Scientist: How does a small helical binder cover exposed tryptophans and leucines while accommodating the charged side chains among them? That is the problem posed by this site on the major extracellular endoglucanase of Xanthomonas.

The target sequence is: MREDKMTLLRTLWGTVSSTTPTPTPTPTPTPSAGFSAKVIVDSKWNGGYCNRVQVTNAGTSSGTWAISLPVTGTVNNAWNVTWSQSGSTLKASGVDFNRTLAAGATAEFGFCAAG

The starting three-helix minibinder is: SPVPAIVRRQSMQMIDNIERLQRLARQGDEDAMRAMMKALRRLDMMFAMRLRVARPDSDEARLSRISLAILRAN

Predicted complex (target, then binder):
């Protein structure tokens, strides 16, 4: 029961650099106009996963971001994000400190899901 | 922001201890089973505490949240 958990934790805390995302087929987010988004898998196991999403203002002026992201399973927690889930779609937007992004700036949020 | 070296080392040490107790418990050592369950509760409490004190946008907070999700999964 807990043997896979210790391996997962060791991998997570043993990694010194996580700037290179692991290539895994991930659903394509649909960011609001002028923004781009990148999904990074942080951990995946039987019955769940945790991802982070990096949202970048690729435009030339300050703006606020929102995205729609296909998700598998039921999101049971998320951080640095205002979110809701409807079926297989996660809708996400910023919180106070990351809602407004200057041109070229990046915000990051994360979530975990079960199923 | 990078995870402090002390936090990373403490996390790895607690994980190593639980893996050791897990191996003994699988061999039928009942004291190791009880110690393992206690150590798992302490690990959960440590990650919850790190999450509470870390900046919300830090790697420490993110790793703590993922760790809790892993520990509490079915």
């Amino acid at each position: 029961m807990r043997e896979d958990k210790m391996t997962l934790l060791r991998t997570l805390w043993g990694t010194v650099s996580s700037t290179t995302p692991t290539p895994t087929p991930t659903p394509t987010p649909t960011p609001s106009a002028g923004f781009s988004a990148k999904v990074i898998v942080d951990s995946k196991w039987n019955g769940g996963y945790c991802n982070r999403v990096q949202v970048t203002n690729a435009g030339t002026s300050s703006g606020t971001w929102a995205i729609s992201l296909p998700v598998t399973g039921t999101v049971n927690n998320a951080w640095n994000v205002t979110w809701s889930q409807s079926g297989s779609t996660l809708k996400a937007s910023g919180v106070d400190f990351n809602r407004t992004l200057a041109a070229g700036a990046t915000a990051e949020f994360g979530f975990c899901a079960a199923g | 922001s990078p995870v402090p070296a002390i936090v990373r080392r403490q996390s790895m040490q607690m994980i190593d201890n639980i893996e050791r107790l897990q191996r003994l418990a699988r061999q039928g050592d009942e004291d190791a089973m009880r110690a393992m369950m206690k150590a798992l509760r302490r690990l959960d409490m440590m990650f919850a505490m790190r999450l509470r004190v870390a900046r919300p946008d830090s790697d420490e907070a993110r790793l703590s949240r993922i760790s809790l999700a892993i520990l509490r999964a079915n």

Colleague: Every structure and binding change here comes from a computational assessment of predicted interfaces, not from measurement. Each candidate edits the binder and is compared with the baseline, the best design so far.

Scientist: Any binding penalty from M49Q, in helix 2?

Colleague: Yes, a large predicted penalty. Neither side chain touches the target steadily, so local contacts don't explain it, though binder F47 loses its contact with target L9.

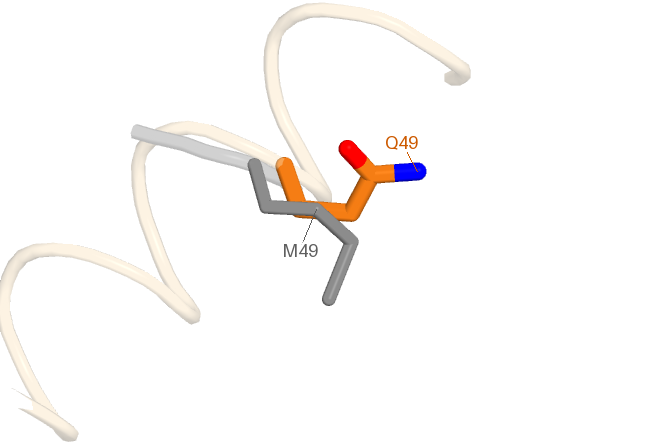
M49Q, with the old side chain gray and the new orange; target residues, blue in close-ups, are too distant to appear here. In every panel, a dashed line is a polar contact in that particular model; some don't hold up in repeat predictions, and the text doesn't count them.

Scientist: Does I18F/R26H/A69E/A73R gain or lose affinity?

Colleague: It loses a great deal of predicted affinity, and no reliable binding pose emerges. The original residues meet target M6, E3, C112, K5 and W45. Large charged replacements may not fit where the alanines sit, but no edit can be singled out.

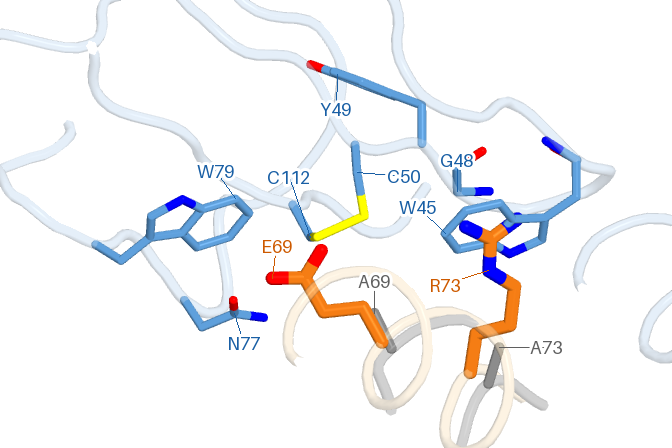
A73R and A69E laid onto the earlier pose, near target W45, C50, W79 and C112.

Scientist: Does L63I, in helix 3, improve complementarity?

Colleague: No, modelled binding worsens sharply. Isoleucine keeps target L12 and W13 and adds V16, while binder A73 loses target W45. The local contacts offer no clear cause.

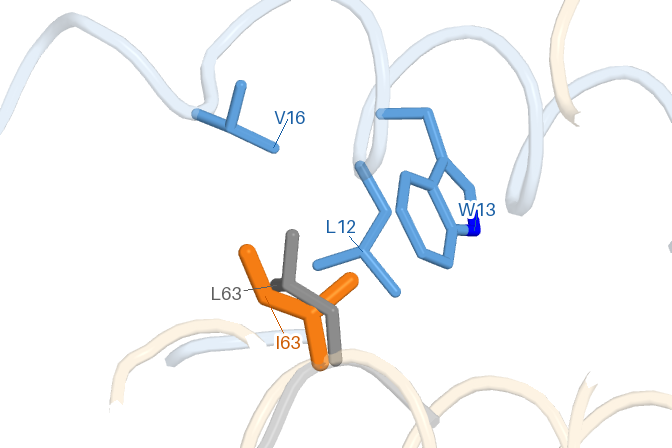
L63I beside target L12, W13 and V16.

Scientist: Does Q22R/M36Y/M37Y/L63V bring stronger binding than the baseline?

Colleague: No, predicted binding weakens greatly. Binder position 22 loses target E3, neither tyrosine finds a steady partner, and valine adds target V16 to L12 and W13. The cause remains unresolved.

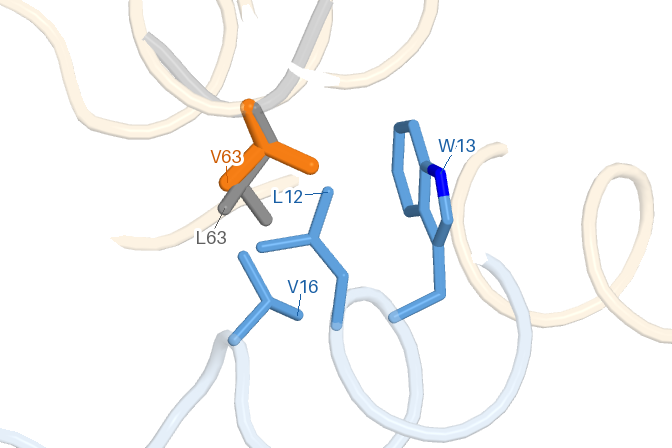
L63V beside target L12, W13 and V16.

Scientist: What is the expected affinity change for N17F, in helix 1?

Colleague: A large increase, so N17F enters the baseline. Asparagine has no steady partner, whereas phenylalanine lies against target W45, C50, N77 and C112, probably shielding a largely nonpolar patch from water. The pose shifts too: binder V3 and I6 reach target V16 and T82, while binder R62 loses its salt bridge to target D42.

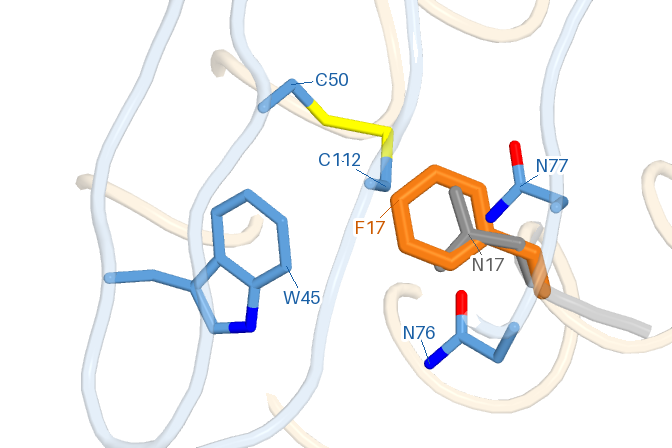
N17F near target W45, C50, N77 and C112, with the old binder laid onto the new pose.

Scientist: Any binding penalty from I18W, next door?

Colleague: Yes, a heavy one is predicted. Both residues touch target M6, but the pose shifts and the new contacts with target V16 and T82 disappear. Tryptophan may be too bulky here.

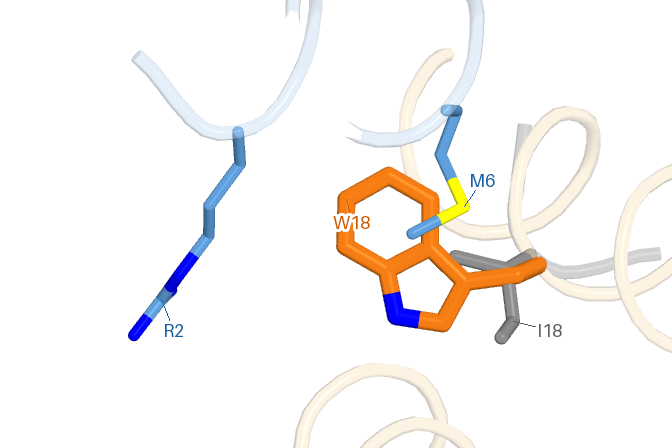
I18W near target R2 and M6, with the old binder laid onto the new pose.

Scientist: Does K38E, in helix 2, gain or lose affinity?

Colleague: It loses predicted affinity. Lysine donates a hydrogen bond to the backbone of target D42. Glutamate cannot, and its negative charge probably repels that aspartate.

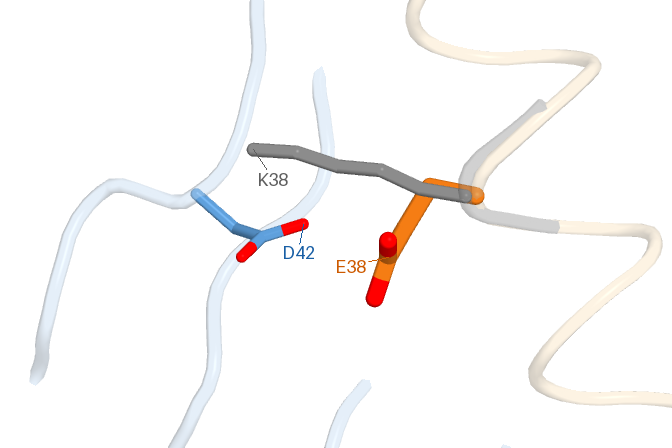
K38E beside target D42.

Scientist: Does R50A, further along that helix, improve the fit?

Colleague: No, computed binding worsens. Arginine forms a salt bridge with target D96, and alanine offers nothing in its place. That likely matters, although contacts with target V81, T82 and F97 also go.

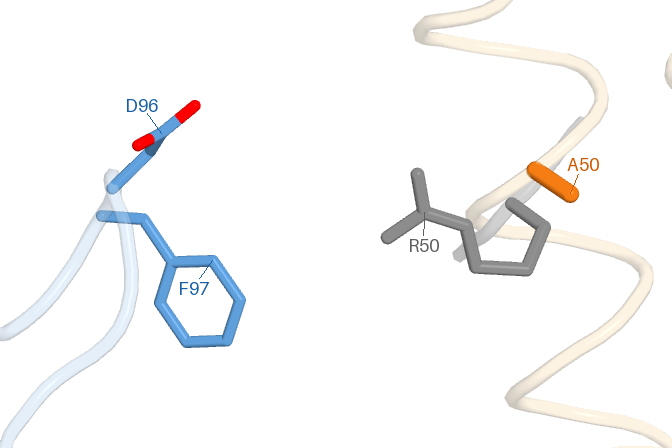
R50A near target D96 and F97.

Scientist: Does V3A, in the opening loop, strengthen binding?

Colleague: No, predicted binding about matches the baseline. Alanine gives up valine's contact with target V16, which therefore seems dispensable. The baseline keeps valine.

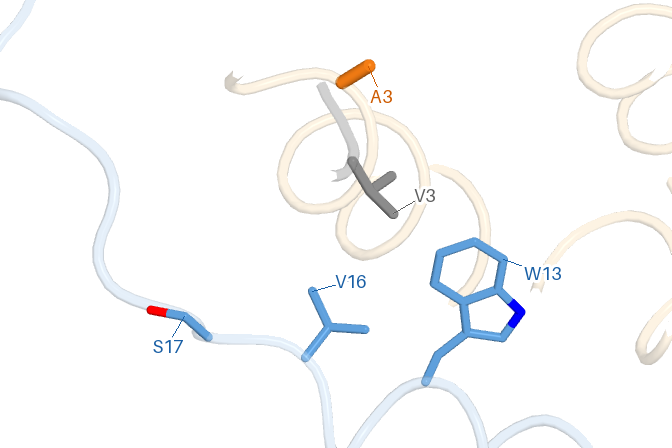
V3A near target W13, V16 and S17.

Scientist: What affinity change is expected for A32E, in helix 2?

Colleague: A decrease. Alanine rests against target W45, whereas glutamate makes no lasting contact and the pose shifts. A methyl group probably suits that ring better than a carboxylate, which prefers water.

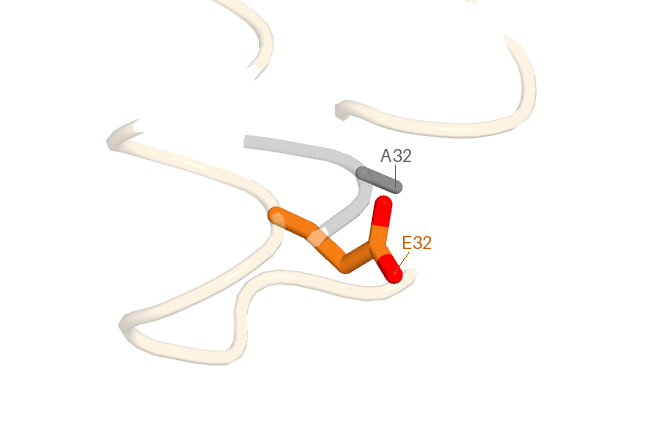
A32E, with the old binder laid onto the new pose and no target residue near enough to draw.

Scientist: Any binding penalty from F47V, also in helix 2?

Colleague: None is predicted, and no bonus either, so phenylalanine stays. Valine loses target W13, while binder M46 picks up target W79, possibly compensating.

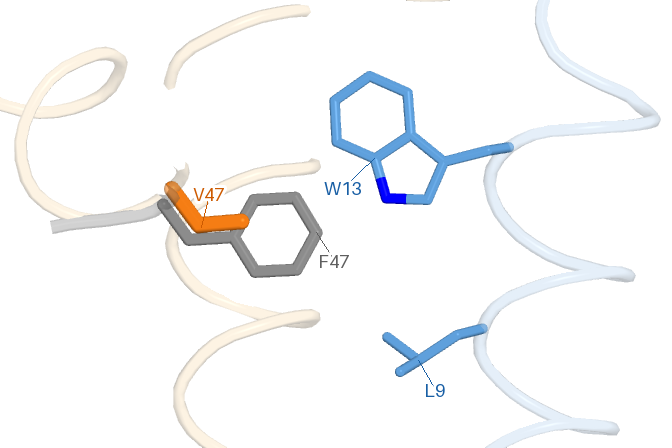
F47V near target L9 and W13.

Scientist: Does R26Y, late in helix 1, gain or lose affinity?

Colleague: Neither; modelled affinity is roughly conserved. The salt bridge to target E3 vanishes without replacement, suggesting that it contributes little. The edit is not kept.

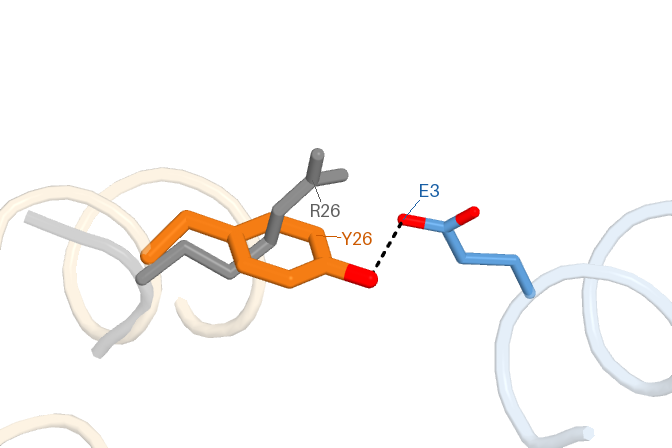
R26Y near target E3.

Scientist: Does R8E/M14W/Q22F/R26L, all in helix 1, improve complementarity?

Colleague: No, predicted binding worsens. Glutamate loses arginine's hydrogen bonds to the backbone of target W13 and G14, and leucine loses the bridge to target E3. Tryptophan adds target N77 to W79, and phenylalanine still touches E3. The lost hydrogen bonds are a plausible cause, but they aren't isolated.

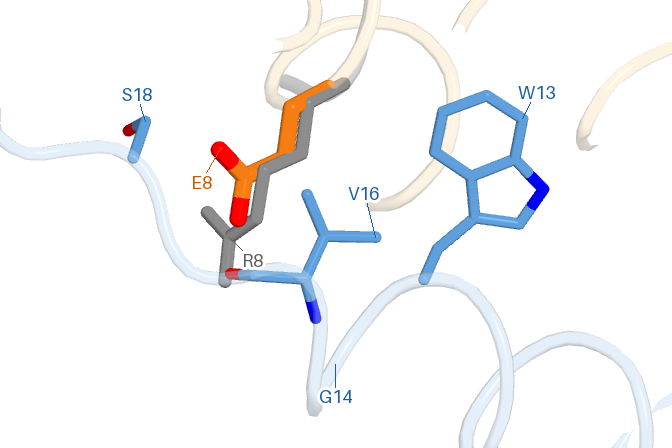
R8E near target W13, G14, V16 and S18.

Scientist: Does Q22R/M36Y/M46Y/M49Q bring stronger binding than the baseline?

Colleague: Yes, stronger binding is predicted, and all four edits carry forward. Binder R22 trades contact with target E3 for a salt bridge to D4. Binder Y46 lies against target W79, where the baseline's methionine has no steady contact. Binder Q49 still touches target F97, and binder Y36 has no steady partner.

The charge pair and aromatic packing could explain the gain, but neither is tested alone. Three of these edits also appear in losing candidates before N17F shifts the pose, so context seems to matter.

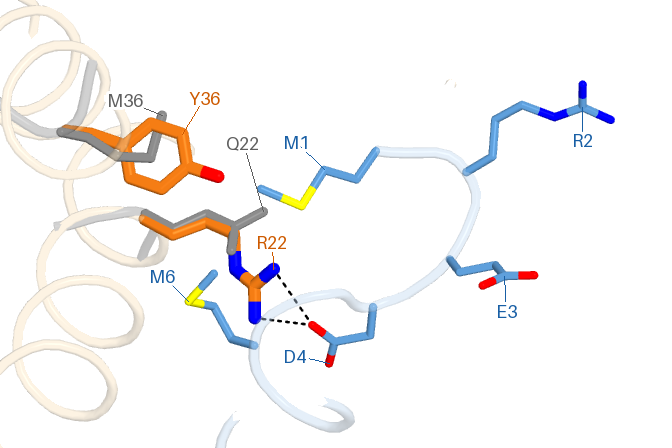
Q22R and M36Y, with target M1, R2, E3, D4 and M6.

Scientist: What is the expected affinity change for L63V on this baseline?

Colleague: None to speak of. Leucine and valine both reach target L12, W13 and V16, so the smaller residue apparently suffices in this pose. Leucine stays.

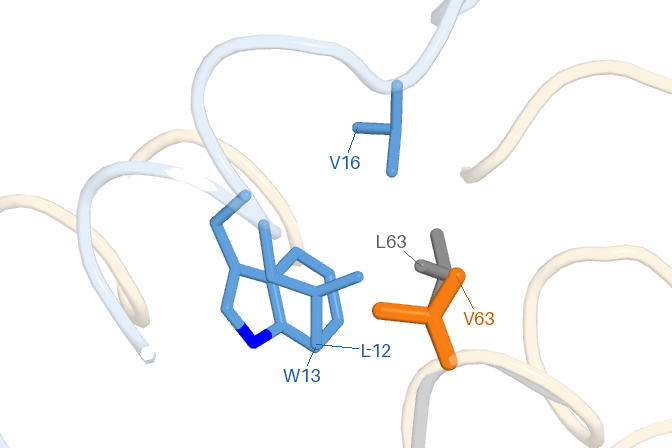
L63V beside target L12, W13 and V16.

Scientist: Any binding penalty from F17I?

Colleague: Neither penalty nor bonus is predicted. Isoleucine keeps target N77 and adds N76, but gives up W45, C50 and C112. The benefit over asparagine may therefore come from hydrophobic character more than from the ring itself. Phenylalanine stays.

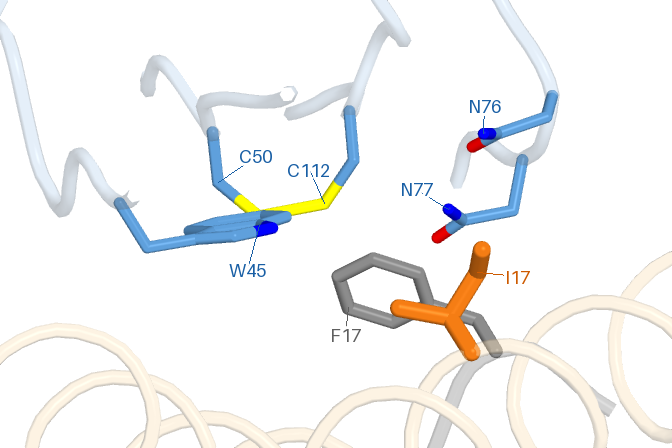
F17I near target W45, C50, N76, N77 and C112.

Scientist: Does Q13G, in helix 1, gain or lose affinity?

Colleague: Neither; computed affinity holds about level. Glutamine rests against target N77 and glycine only grazes it, so that contact seems minor. The baseline is unchanged.

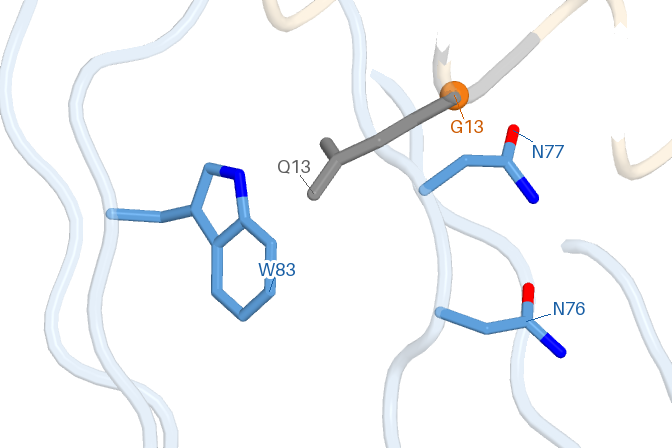
Q13G near target N76, N77 and W83.

Scientist: Does A35K/Y36E/I70M/N74T improve the fit?

Colleague: No, predicted binding is far worse, and the candidate cannot be placed with confidence. In the baseline, binder A35 meets target W45, and binder I70 meets target K5, L8 and L9, while the other two make little or no contact. Disturbing either packed position could be responsible.

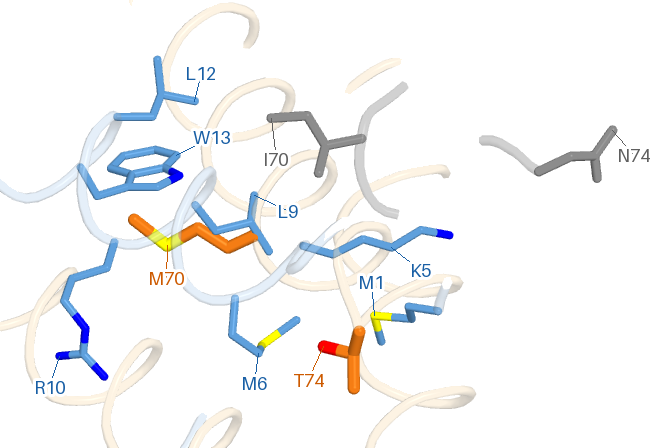
I70M and N74T laid onto the earlier pose, near target K5, M6, L9 and L12.

Scientist: Does A5S, early in helix 1, strengthen binding?

Colleague: No, modelled binding about matches the baseline, so it isn't kept. Alanine has no steady contact, while serine hydrogen-bonds to the backbone of target T19, perhaps merely replacing a bond to water.

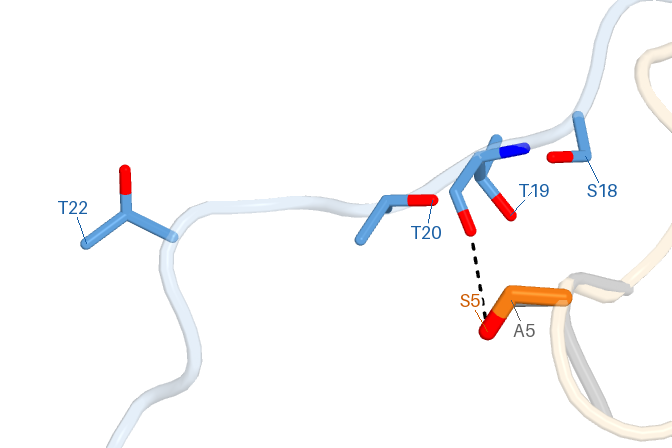
A5S near target S18, T19, T20 and T22.

Scientist: Which design is best overall?

Colleague: The one carrying N17F/Q22R/M36Y/M46Y/M49Q. It is predicted to bind far better than the start, with a confidently modelled interface.

Its sequence is: SPVPAIVRRQSMQMIDFIERLRRLARQGDEDAMRAYMKALRRLDMYFAQRLRVARPDSDEARLSRISLAILRAN

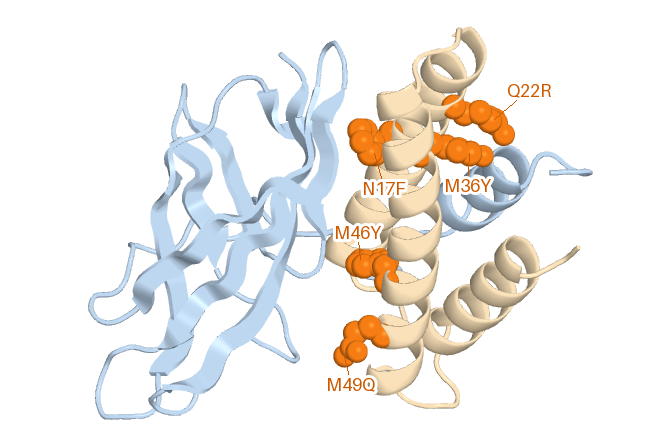
The final complex, with the target pale blue, the binder pale orange and side chains that differ from the start as orange spheres.

Scientist: So what does this target want from a binder?

Colleague: Most clearly, the predictions favor a hydrophobic residue at binder position 17, near target N77 and W45, with phenylalanine and isoleucine serving about equally. They also favor small, nonpolar binder A32 against target W45, moderately sized binder I18 against target M6, and positive charges at binder 38 and 50 facing target D42 and D96. Binder R22 and Y46, facing target D4 and W79, have support only as part of a group.

Binder 63 meets target L12, W13 and V16 with leucine or valine, although isoleucine fares badly in the starting pose. Binder positions 3, 5, 13, 26 and 47 tolerate the single edits tried. The predictions argue against tryptophan at binder 18, glutamate at 32 or 38, and trimming the arginine at 50 to alanine.